# Substitutions in an antibody Fv modelled against an AsnC-family regulator

The starting design is an antibody Fv placed against a largely helical surface of its target, an AsnC-family transcriptional regulator from Primorskyibacter.

Target sequence: MTTCVFVQIRCKPGTTYLVADAIALKEIHSELYSTSGEYDLLMKLYIPEGEDVGKFINSHMLDIDGLERTMTTMTFKAF

Starting design: VH: QVQLVQSGAEVKKPGASVKVSCETSGYDFTIGIISWVRQAPGHGLEWMGWIYLYYGSKNYAQKLQGRVTMTTDTSTSTAYMELRSLRSDDTAVYYCARLVFFPGRKYYWGQGTLVTVSS VL: DIQMTQSPSSVSASVGDRVTITCRASQGISIVLAWFQHKPGKAPKLLIYAASRLQSGVPSRFSGSGSGTDFTLTISSLQPEDFATYYCQQYFRKAFTFGQGTRLEIK

A model of the two together, with the target as the first chain:
């Protein structure tokens, strides 16, 4: 069972495209958007069955320069 | 039409340096990364390093740290790879490759540059 | 750096055969793996990225699978143009690495 999650990503000033390129390089996301407000990017992805959500996300984001913080939102039901 | 055109073949002596150029066209130069890959005769592909074109951020293969420098010149849309303290086992064909991610992943290669290191 | 080990080193096959090439990473790399085809005198060609995603313009007889440390490239029905050397590459960490290659030869 895969889990759909959304990750909001805050980037250091001037680094949003650098962070977006680093995420895109790994191709783990299903959708990636630039956003307004407190966060700079919104990523949709599916966590593989049996994976810890936090560990999965952290292991893919570990070496991305320009990353300041993330906020992960779990989903329960799609309508 | 995207093209990557590399500089011509070079013959060098051990201890010298070589600088291979990779001129790009067909895309905004600042989009994506340039990766450098080489292949020695009778051997497989070896990744050397990459550079983010917009930011100039770089990462090199550990075995080449201290000997390789990757740079860009935005005014000429050209990427460079310099390898110093050449040895005979640096004889190889050197490729530049451009990876662009948006709107979709695209991978473009230069034609290759033969560098021969002989005493 | 993460080491990538391919097997077999070479395989001899006929047109129409199904061929499977494997790649093992020295540590977990999720699905962040690519497969390249390389022919003498030509630049390498990307076939598969993200372990299983087919690059635009690549024939559907090529497929990839795997995650973590074990990955497979499959060619379902070999064509004459498929005789080449195949490389896996991890791009999970900043320092990319290739496998040593698998030569696919005509029988």
């Amino acid at each position: 069972m895969t889990t759909c999650v959304f990750v909001q990503i805050r980037c250091k000033p001037g680094t949003t495209y650098l962070v977006a390129d680093a995420i895109a390089l790994k191709e783990i996301h299903s959708e990636l958007y630039s956003t307004s407000g407190e966060y700079d990017l919104l990523m949709k992805l599916y966590i593989p069955e049996g994976e810890d959500v936090g560990k999965f996300i952290n292991s893919h984001m570990l070496d991305i320069d320009g990353l300041e913080r993330t906020m992960t939102t779990m989903t329960f039901k799609a309508f | 039409q995207v093209q990557l055109v590399q500089s011509g073949a070079e013959v060098k002596k051990p201890g010298a340096s070589v600088k291979v150029s990779c001129e790009t066209s067909g895309y905004d130069f600042t989009i994506g990364i340039i990766s450098w890959v080489r292949q020695a005769p009778g051997h497989g592909l070896e990744w050397m390093g990459w550079i983010y074109l917009y930011y100039g951020s770089k990462n090199y293969a550990q075995k080449l740290q201290g000997r390789v420098t990757m740079t860009t010149d935005t005014s000429t849309s050209t990427a460079y790879m310099e390898l110093r303290s050449l040895r005979s086992d640096d004889t190889a064909v050197y490729y530049c490759a451009r990876l662009v991610f948006f709107p979709g992943r695209k991978y473009y290669w230069g034609q290759g540059t033969l560098v021969t290191v002989s005493s | 750096d993460i080491q990538m080990t391919q097997s077999p080193s070479s395989v001899s096959a006929s047109v129409g055969d199904r061929v499977t090439i494997t790649c093992r990473a020295s540590q977990g790399i999720s699905i962040v793996l690519a497969w390249f085809q390389h022919k003498p005198g030509k630049a390498p060609k990307l076939l598969i990225y993200a372990a299983s995603r087919l690059q635009s313009g690549v024939p559907s007889r090529f497929s990839g699978s795997g995650s973590g440390t074990d990955f497979t490239l499959t060619i379902s029905s070999l064509q004459p143009e498929d005789f080449a050397t195949y490389y896996c590459q991890q791009y999970f960490r900043k320092a990319f690495t290739f496998g040593q290659g698998t030569r696919l030869e005509i029988k």

All structures, and all gains, losses and neutral effects, are computed estimates, not measurements. The prefixes H: and L: mark the heavy and light chains, each numbered sequentially; target residues have no prefix.

Heavy-chain aromatic residues cover L18, D21, A24 and L25, with L:Y91 and L:F96 also resting on L25. H:R105 and L:R53 form salt bridges with E27. CDR-L1 and CDR-L3 meet K26, S59 and H60, while L:K94 reaches the acidic loop residues D63 and D65.

## 1. L:V32→A

L:V32, in CDR-L1, rests against K26. Modelled against the target, the alanine mutant shows a loss in affinity. It cannot be placed reliably, but the shorter side chain probably gives up packing against the lysine's hydrocarbon stem.

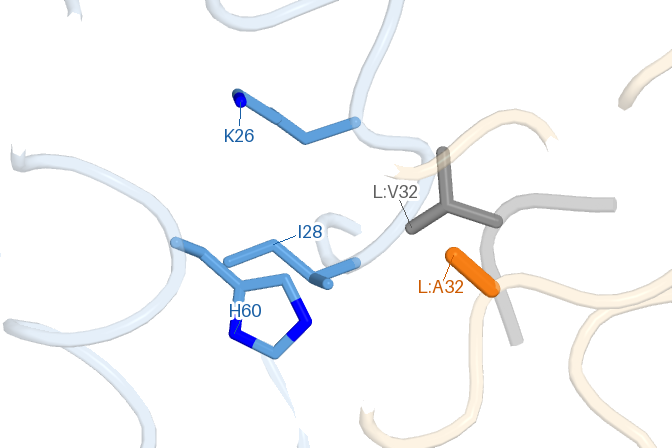
L:V32→A near K26, I28 and H60, with the old side chain gray, the new one orange and target residues blue. Each close-up shows one of several predicted models, with close polar atoms joined by dashes; some don't hold up in repeat predictions, and the text doesn't count them.

## 2. L:F92→V

L:F92, in CDR-L3, lies against S59 and H60, and its backbone hydrogen-bonds to K26. On this prediction, valine would make binding weaker than in the starting design. No dependable structure emerges; a short, branched side chain may fail to span the surface the ring covers.

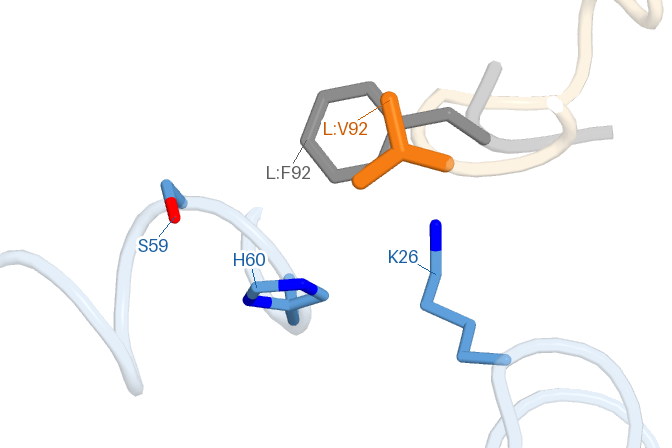
L:F92→V with K26, S59 and H60.

## 3. H:I31→P and H:G32→N

Neither original CDR-H1 residue keeps a steady contact with the target. The paired substitutions enhance predicted affinity and are carried forward.

H:P31 sits against D21, which H:N32 just brushes. Elsewhere, H:I33 gains contact with L25, and L:R93 with L62. Adding proline and removing glycine may stiffen the loop in a useful shape, although their contributions cannot be separated.

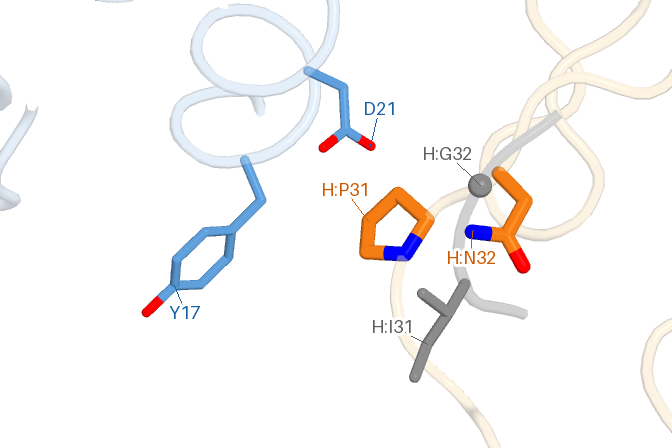
H:I31→P and H:G32→N with Y17 and D21.

## 4. H:R105→P and L:R93→S

H:R105, in CDR-H3, pairs with E27 and hydrogen-bonds to the L25 backbone. L:R93, in CDR-L3, hydrogen-bonds to the S59 backbone and touches L62, but lies near the similarly charged K26. This mutant shows a large loss in computed affinity relative to mutant 3.

Its placement is uncertain. Losing both arginines' polar contacts plausibly outweighs any relief of repulsion, and proline may also distort CDR-H3.

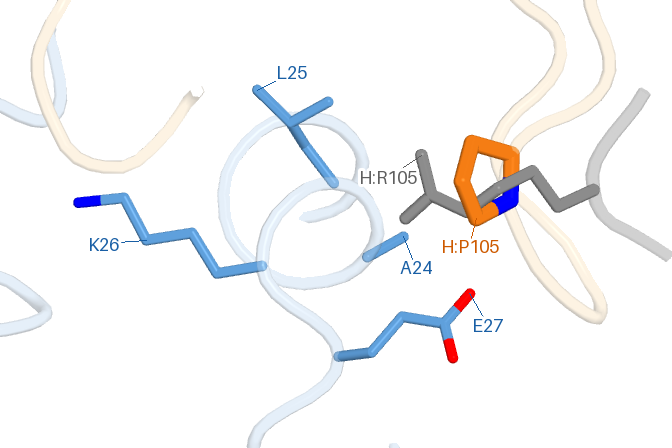
H:R105→P laid onto the earlier design's pose, with A24, L25, K26 and E27.

## 5. L:F92→Y

Tyrosine adds a hydroxyl to the ring lying against S59 and H60. Binding is predicted to be weaker than for mutant 3, and the new contacts are unresolved. Since valine also loses ground, the site may need both the reach and the nonpolar tip of phenylalanine.

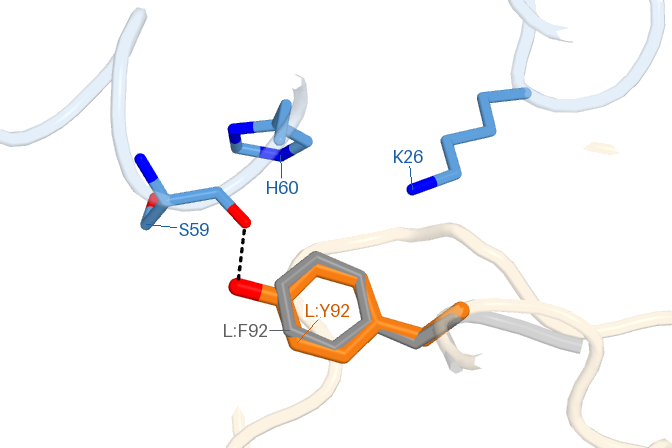
L:F92→Y beside K26, S59 and H60.

## 6. H:F101→H and L:R93→S

H:F101, in CDR-H3, covers A24 and L25, while L:R93 contacts S59 and L62. These substitutions sharply reduce predicted affinity relative to mutant 3.

No trustworthy arrangement is found. Histidine is more polar than phenylalanine and may suit this hydrophobic patch poorly. However, mutant 4 shares L:R93→S, which could account for much of either loss.

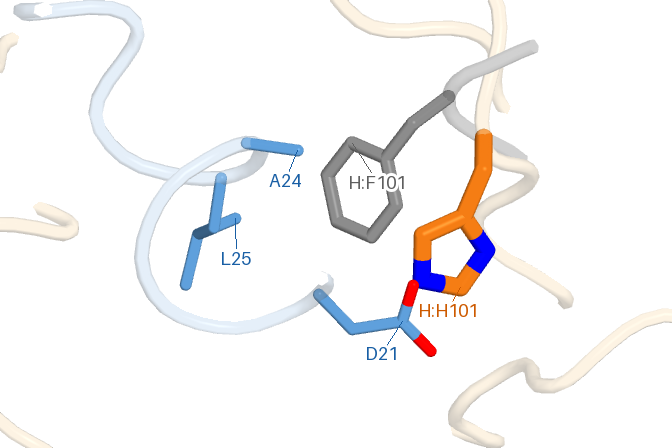
H:F101→H superimposed on the earlier design's pose, with D21, A24 and L25.

## 7. L:S30→L

L:S30, in CDR-L1, touches and hydrogen-bonds to H60. The leucine mutant shows a large predicted loss in affinity against mutant 3. Its geometry remains unsettled, but leucine cannot make a side-chain hydrogen bond, and its bulk may crowd the target helix.

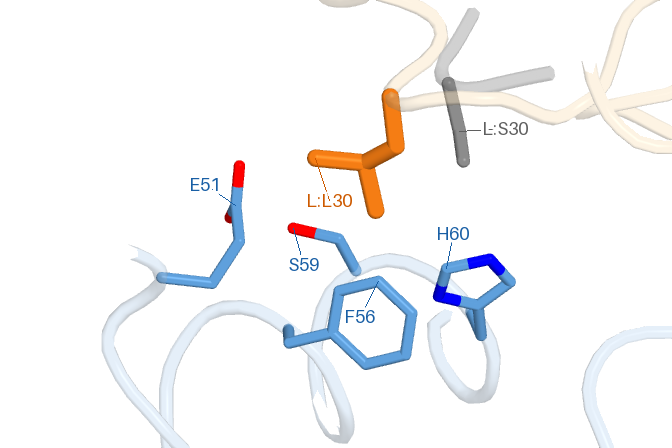
L:S30→L with E51, F56, S59 and H60.

## 8. H:S57→V

In mutant 3, H:S57 of CDR-H2 hydrogen-bonds to D65. On this prediction, valine would make binding stronger, and it joins the best design so far.

Valine lies against D65, H:F101 regains contact with D21, and L:R93 leaves L62. The contacts do not clearly explain the gain; a hydrogen bond competing with water may be worth less than the added packing.

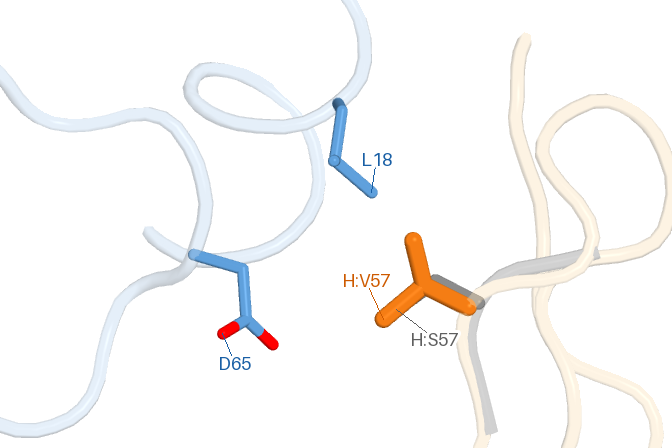
H:S57→V with L18 and D65.

## 9. H:P31→L and H:Y52→V

H:P31 touches Y17 in mutant 8, and H:Y52, in CDR-H2, spans L18 and D21. Together, the substitutions reduce modelled affinity.

Leucine retains Y17 and L:R93 recovers L62, but valine reaches only L18. Lost coverage of D21 is a likely cause, though a looser CDR-H1 could contribute.

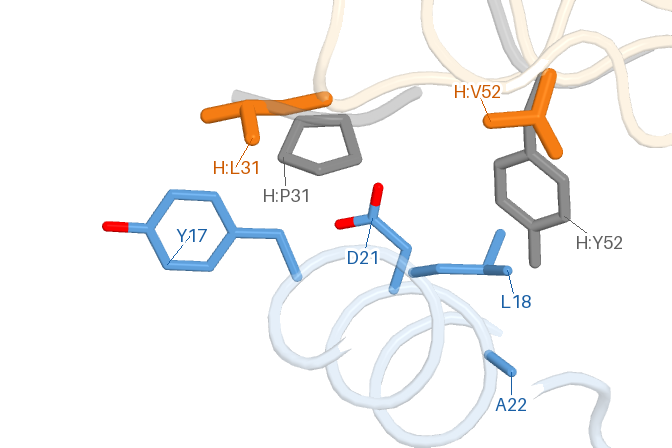
H:Y52→V and H:P31→L with Y17, L18, D21 and A22.

## 10. H:F102→Q and L:R93→Y

H:F102, in CDR-H3, rests on A24, and L:R93 hydrogen-bonds to the S59 backbone near K26. Compared with mutant 8, the computed result is a large loss in affinity.

Glutamine finds no lasting contact, and tyrosine trades the S59 bond for packing on D63. H:V57 shifts from D65 to L18, and L:K94 loses its salt bridge with D65. The cost probably reflects disruption at both the helix and the acidic loop.

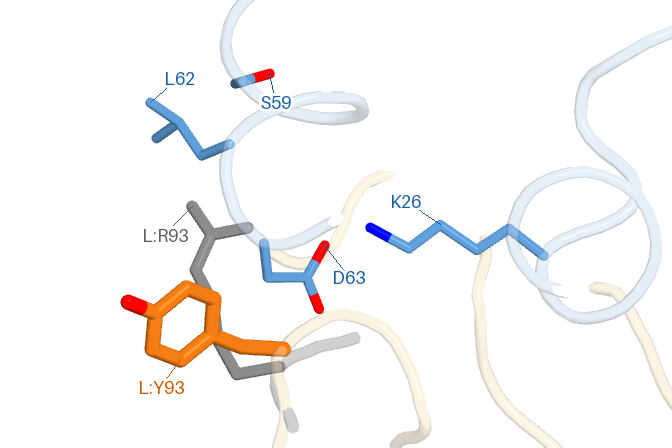
L:R93→Y with K26, S59, L62 and D63.

## 11. H:L99→V and L:Y91→K

H:L99, in CDR-H3, only grazes L25, whereas L:Y91, in CDR-L3, packs against it. Predicted binding is about the same, and mutant 8 remains the best design so far.

Valine still grazes L25, and lysine skims L25, K26 and E27. H:P31 gains L25, H:F101 moves from D21 to E27, H:V57 moves from D65 to L18, and H:F102 loses A24. These changes may roughly cancel.

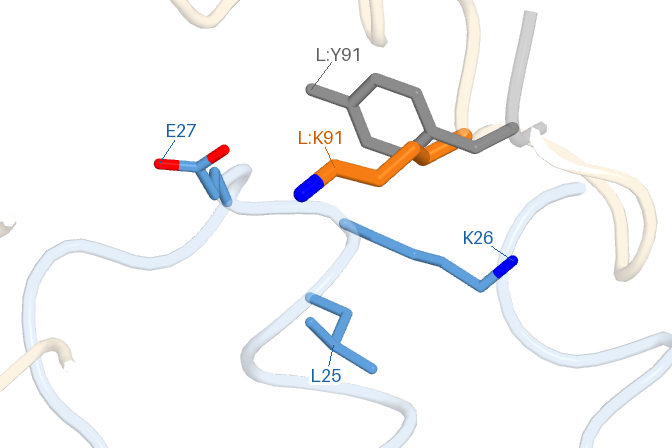
L:Y91→K with L25, K26 and E27.

## 12. H:Y52→F

Phenylalanine removes the hydroxyl from the ring covering L18 and D21. The substitution reduces predicted affinity relative to mutant 8.

The ring keeps both partners, while H:V57 gains L18 and L:R93 gains L62, so packing does not explain the loss. A polar tip near D21 may matter, which would also fit the result with valine.

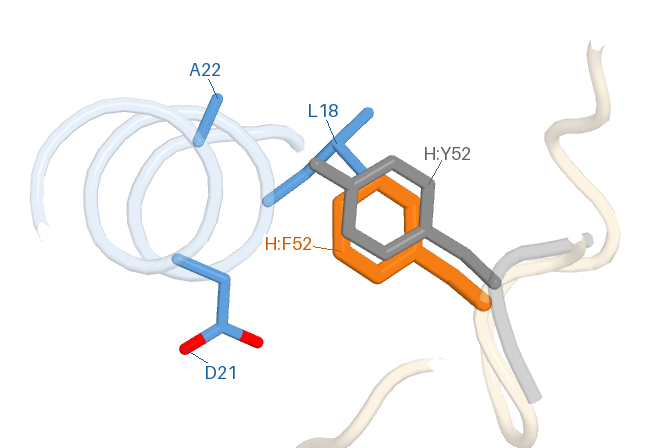
H:Y52→F with L18, D21 and A22.

## 13. L:F96→Y

L:F96, in CDR-L3, sits against L25. The tyrosine mutant shows a computed loss in affinity against mutant 8. The L25 contact persists and L:R93 regains L62, leaving no evident cause. One possibility is the cost of burying a hydroxyl beside leucine.

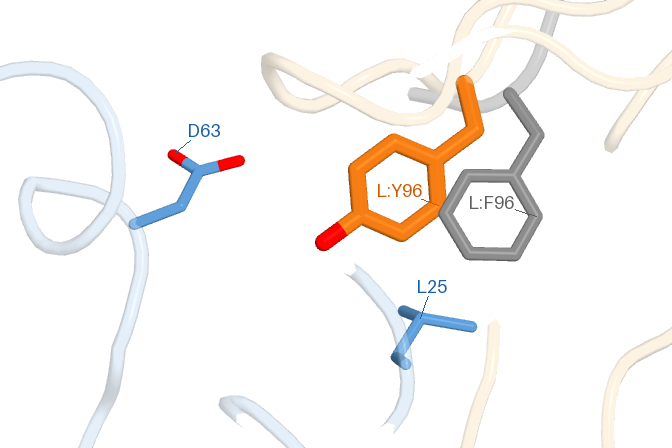
L:F96→Y with L25 and D63.

## 14. H:F29→Y and H:I33→L

In CDR-H1 of mutant 8, H:F29 has no stable target contact and H:I33 only brushes L25. On this prediction, the pair would make binding stronger, and both substitutions are kept.

H:Y29 packs against D21 and hydrogen-bonds to it, while H:L33 lightly touches the same residue. A hydroxyl donor suits a carboxylate, making the new bond a plausible explanation, but neither substitution is tested alone.

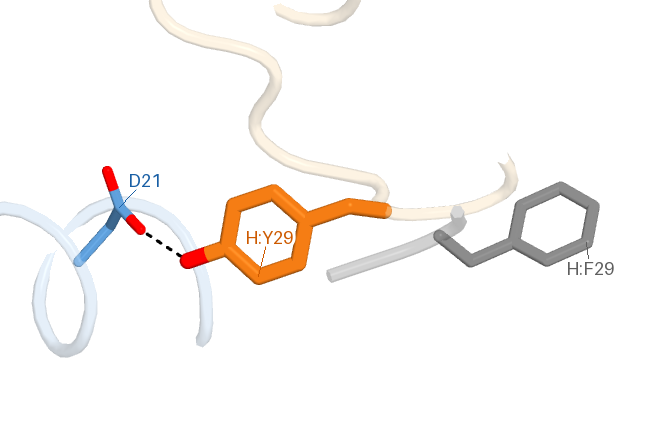
H:F29→Y with D21.

## 15. H:P31→M and H:F102→E

In mutant 14, H:P31 rests on D21 and H:F102 on A24. The substitutions reduce predicted affinity and are not kept.

Methionine scarcely meets D21 and glutamate holds no steady contact, although L:R93 regains L62. As in mutant 10, a polar replacement for H:F102 gives up A24, which may contribute alongside the loss of proline.

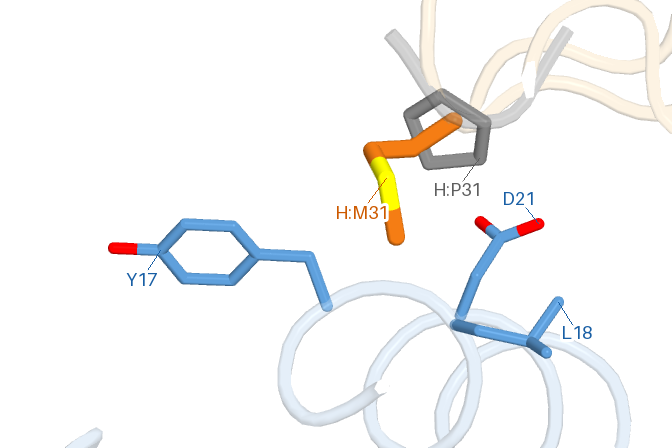
H:P31→M with Y17, L18 and D21.

## The final design and what the predictions favor

Mutant 14 is the best overall, with predicted binding far better than that of the starting design and an interface modelled with moderate confidence. It carries H:F29→Y, H:I31→P, H:G32→N, H:I33→L and H:S57→V.

Final design: VH: QVQLVQSGAEVKKPGASVKVSCETSGYDYTPNLISWVRQAPGHGLEWMGWIYLYYGVKNYAQKLQGRVTMTTDTSTSTAYMELRSLRSDDTAVYYCARLVFFPGRKYYWGQGTLVTVSS VL: DIQMTQSPSSVSASVGDRVTITCRASQGISIVLAWFQHKPGKAPKLLIYAASRLQSGVPSRFSGSGSGTDFTLTISSLQPEDFATYYCQQYFRKAFTFGQGTRLEIK

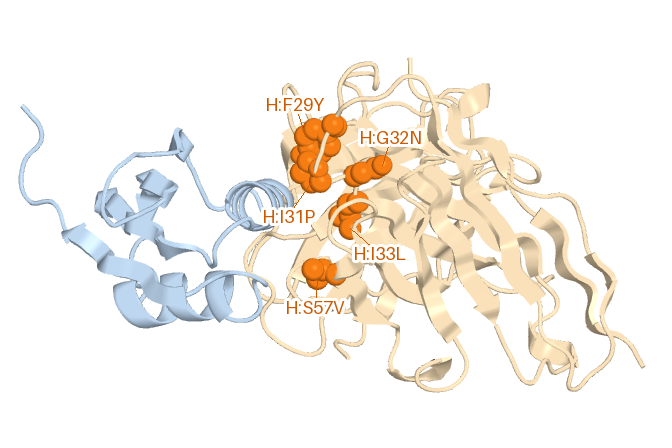
The whole final complex, with the target pale blue, the binder pale orange and side chains that differ from the start as orange spheres.

Along the helix from L18 to L25, the predictions favor aromatic cover matched to the local chemistry. Nonpolar rings at H:F101, H:F102 and L:F96 suit A24 and L25. Tyrosines suit D21, which accepts hydrogen bonds from H:Y29 and H:Y52 in the final model, with H:P31 packed alongside.

Around this patch, the favored design meets acidic residues with positive charge: H:R105 and L:R53 at E27, and L:K94 at D65, where H:V57 also packs. Near K26, S59 and H60, the predictions prefer a small hydrogen-bonding residue at L:S30 and nonpolar packing from L:V32 and L:F92. L:R93 appears worth keeping for its bond to the S59 backbone despite the nearby K26, although it, like the CDR-H3 residues, is only changed in pairs.

The predictions argue against adding bulk at L:S30, shrinking L:V32 or L:F92, adding hydroxyls to L:F92 or L:F96, and removing the hydroxyl of H:Y52. Less certainly, they disfavor polar replacements for the CDR-H3 phenylalanines.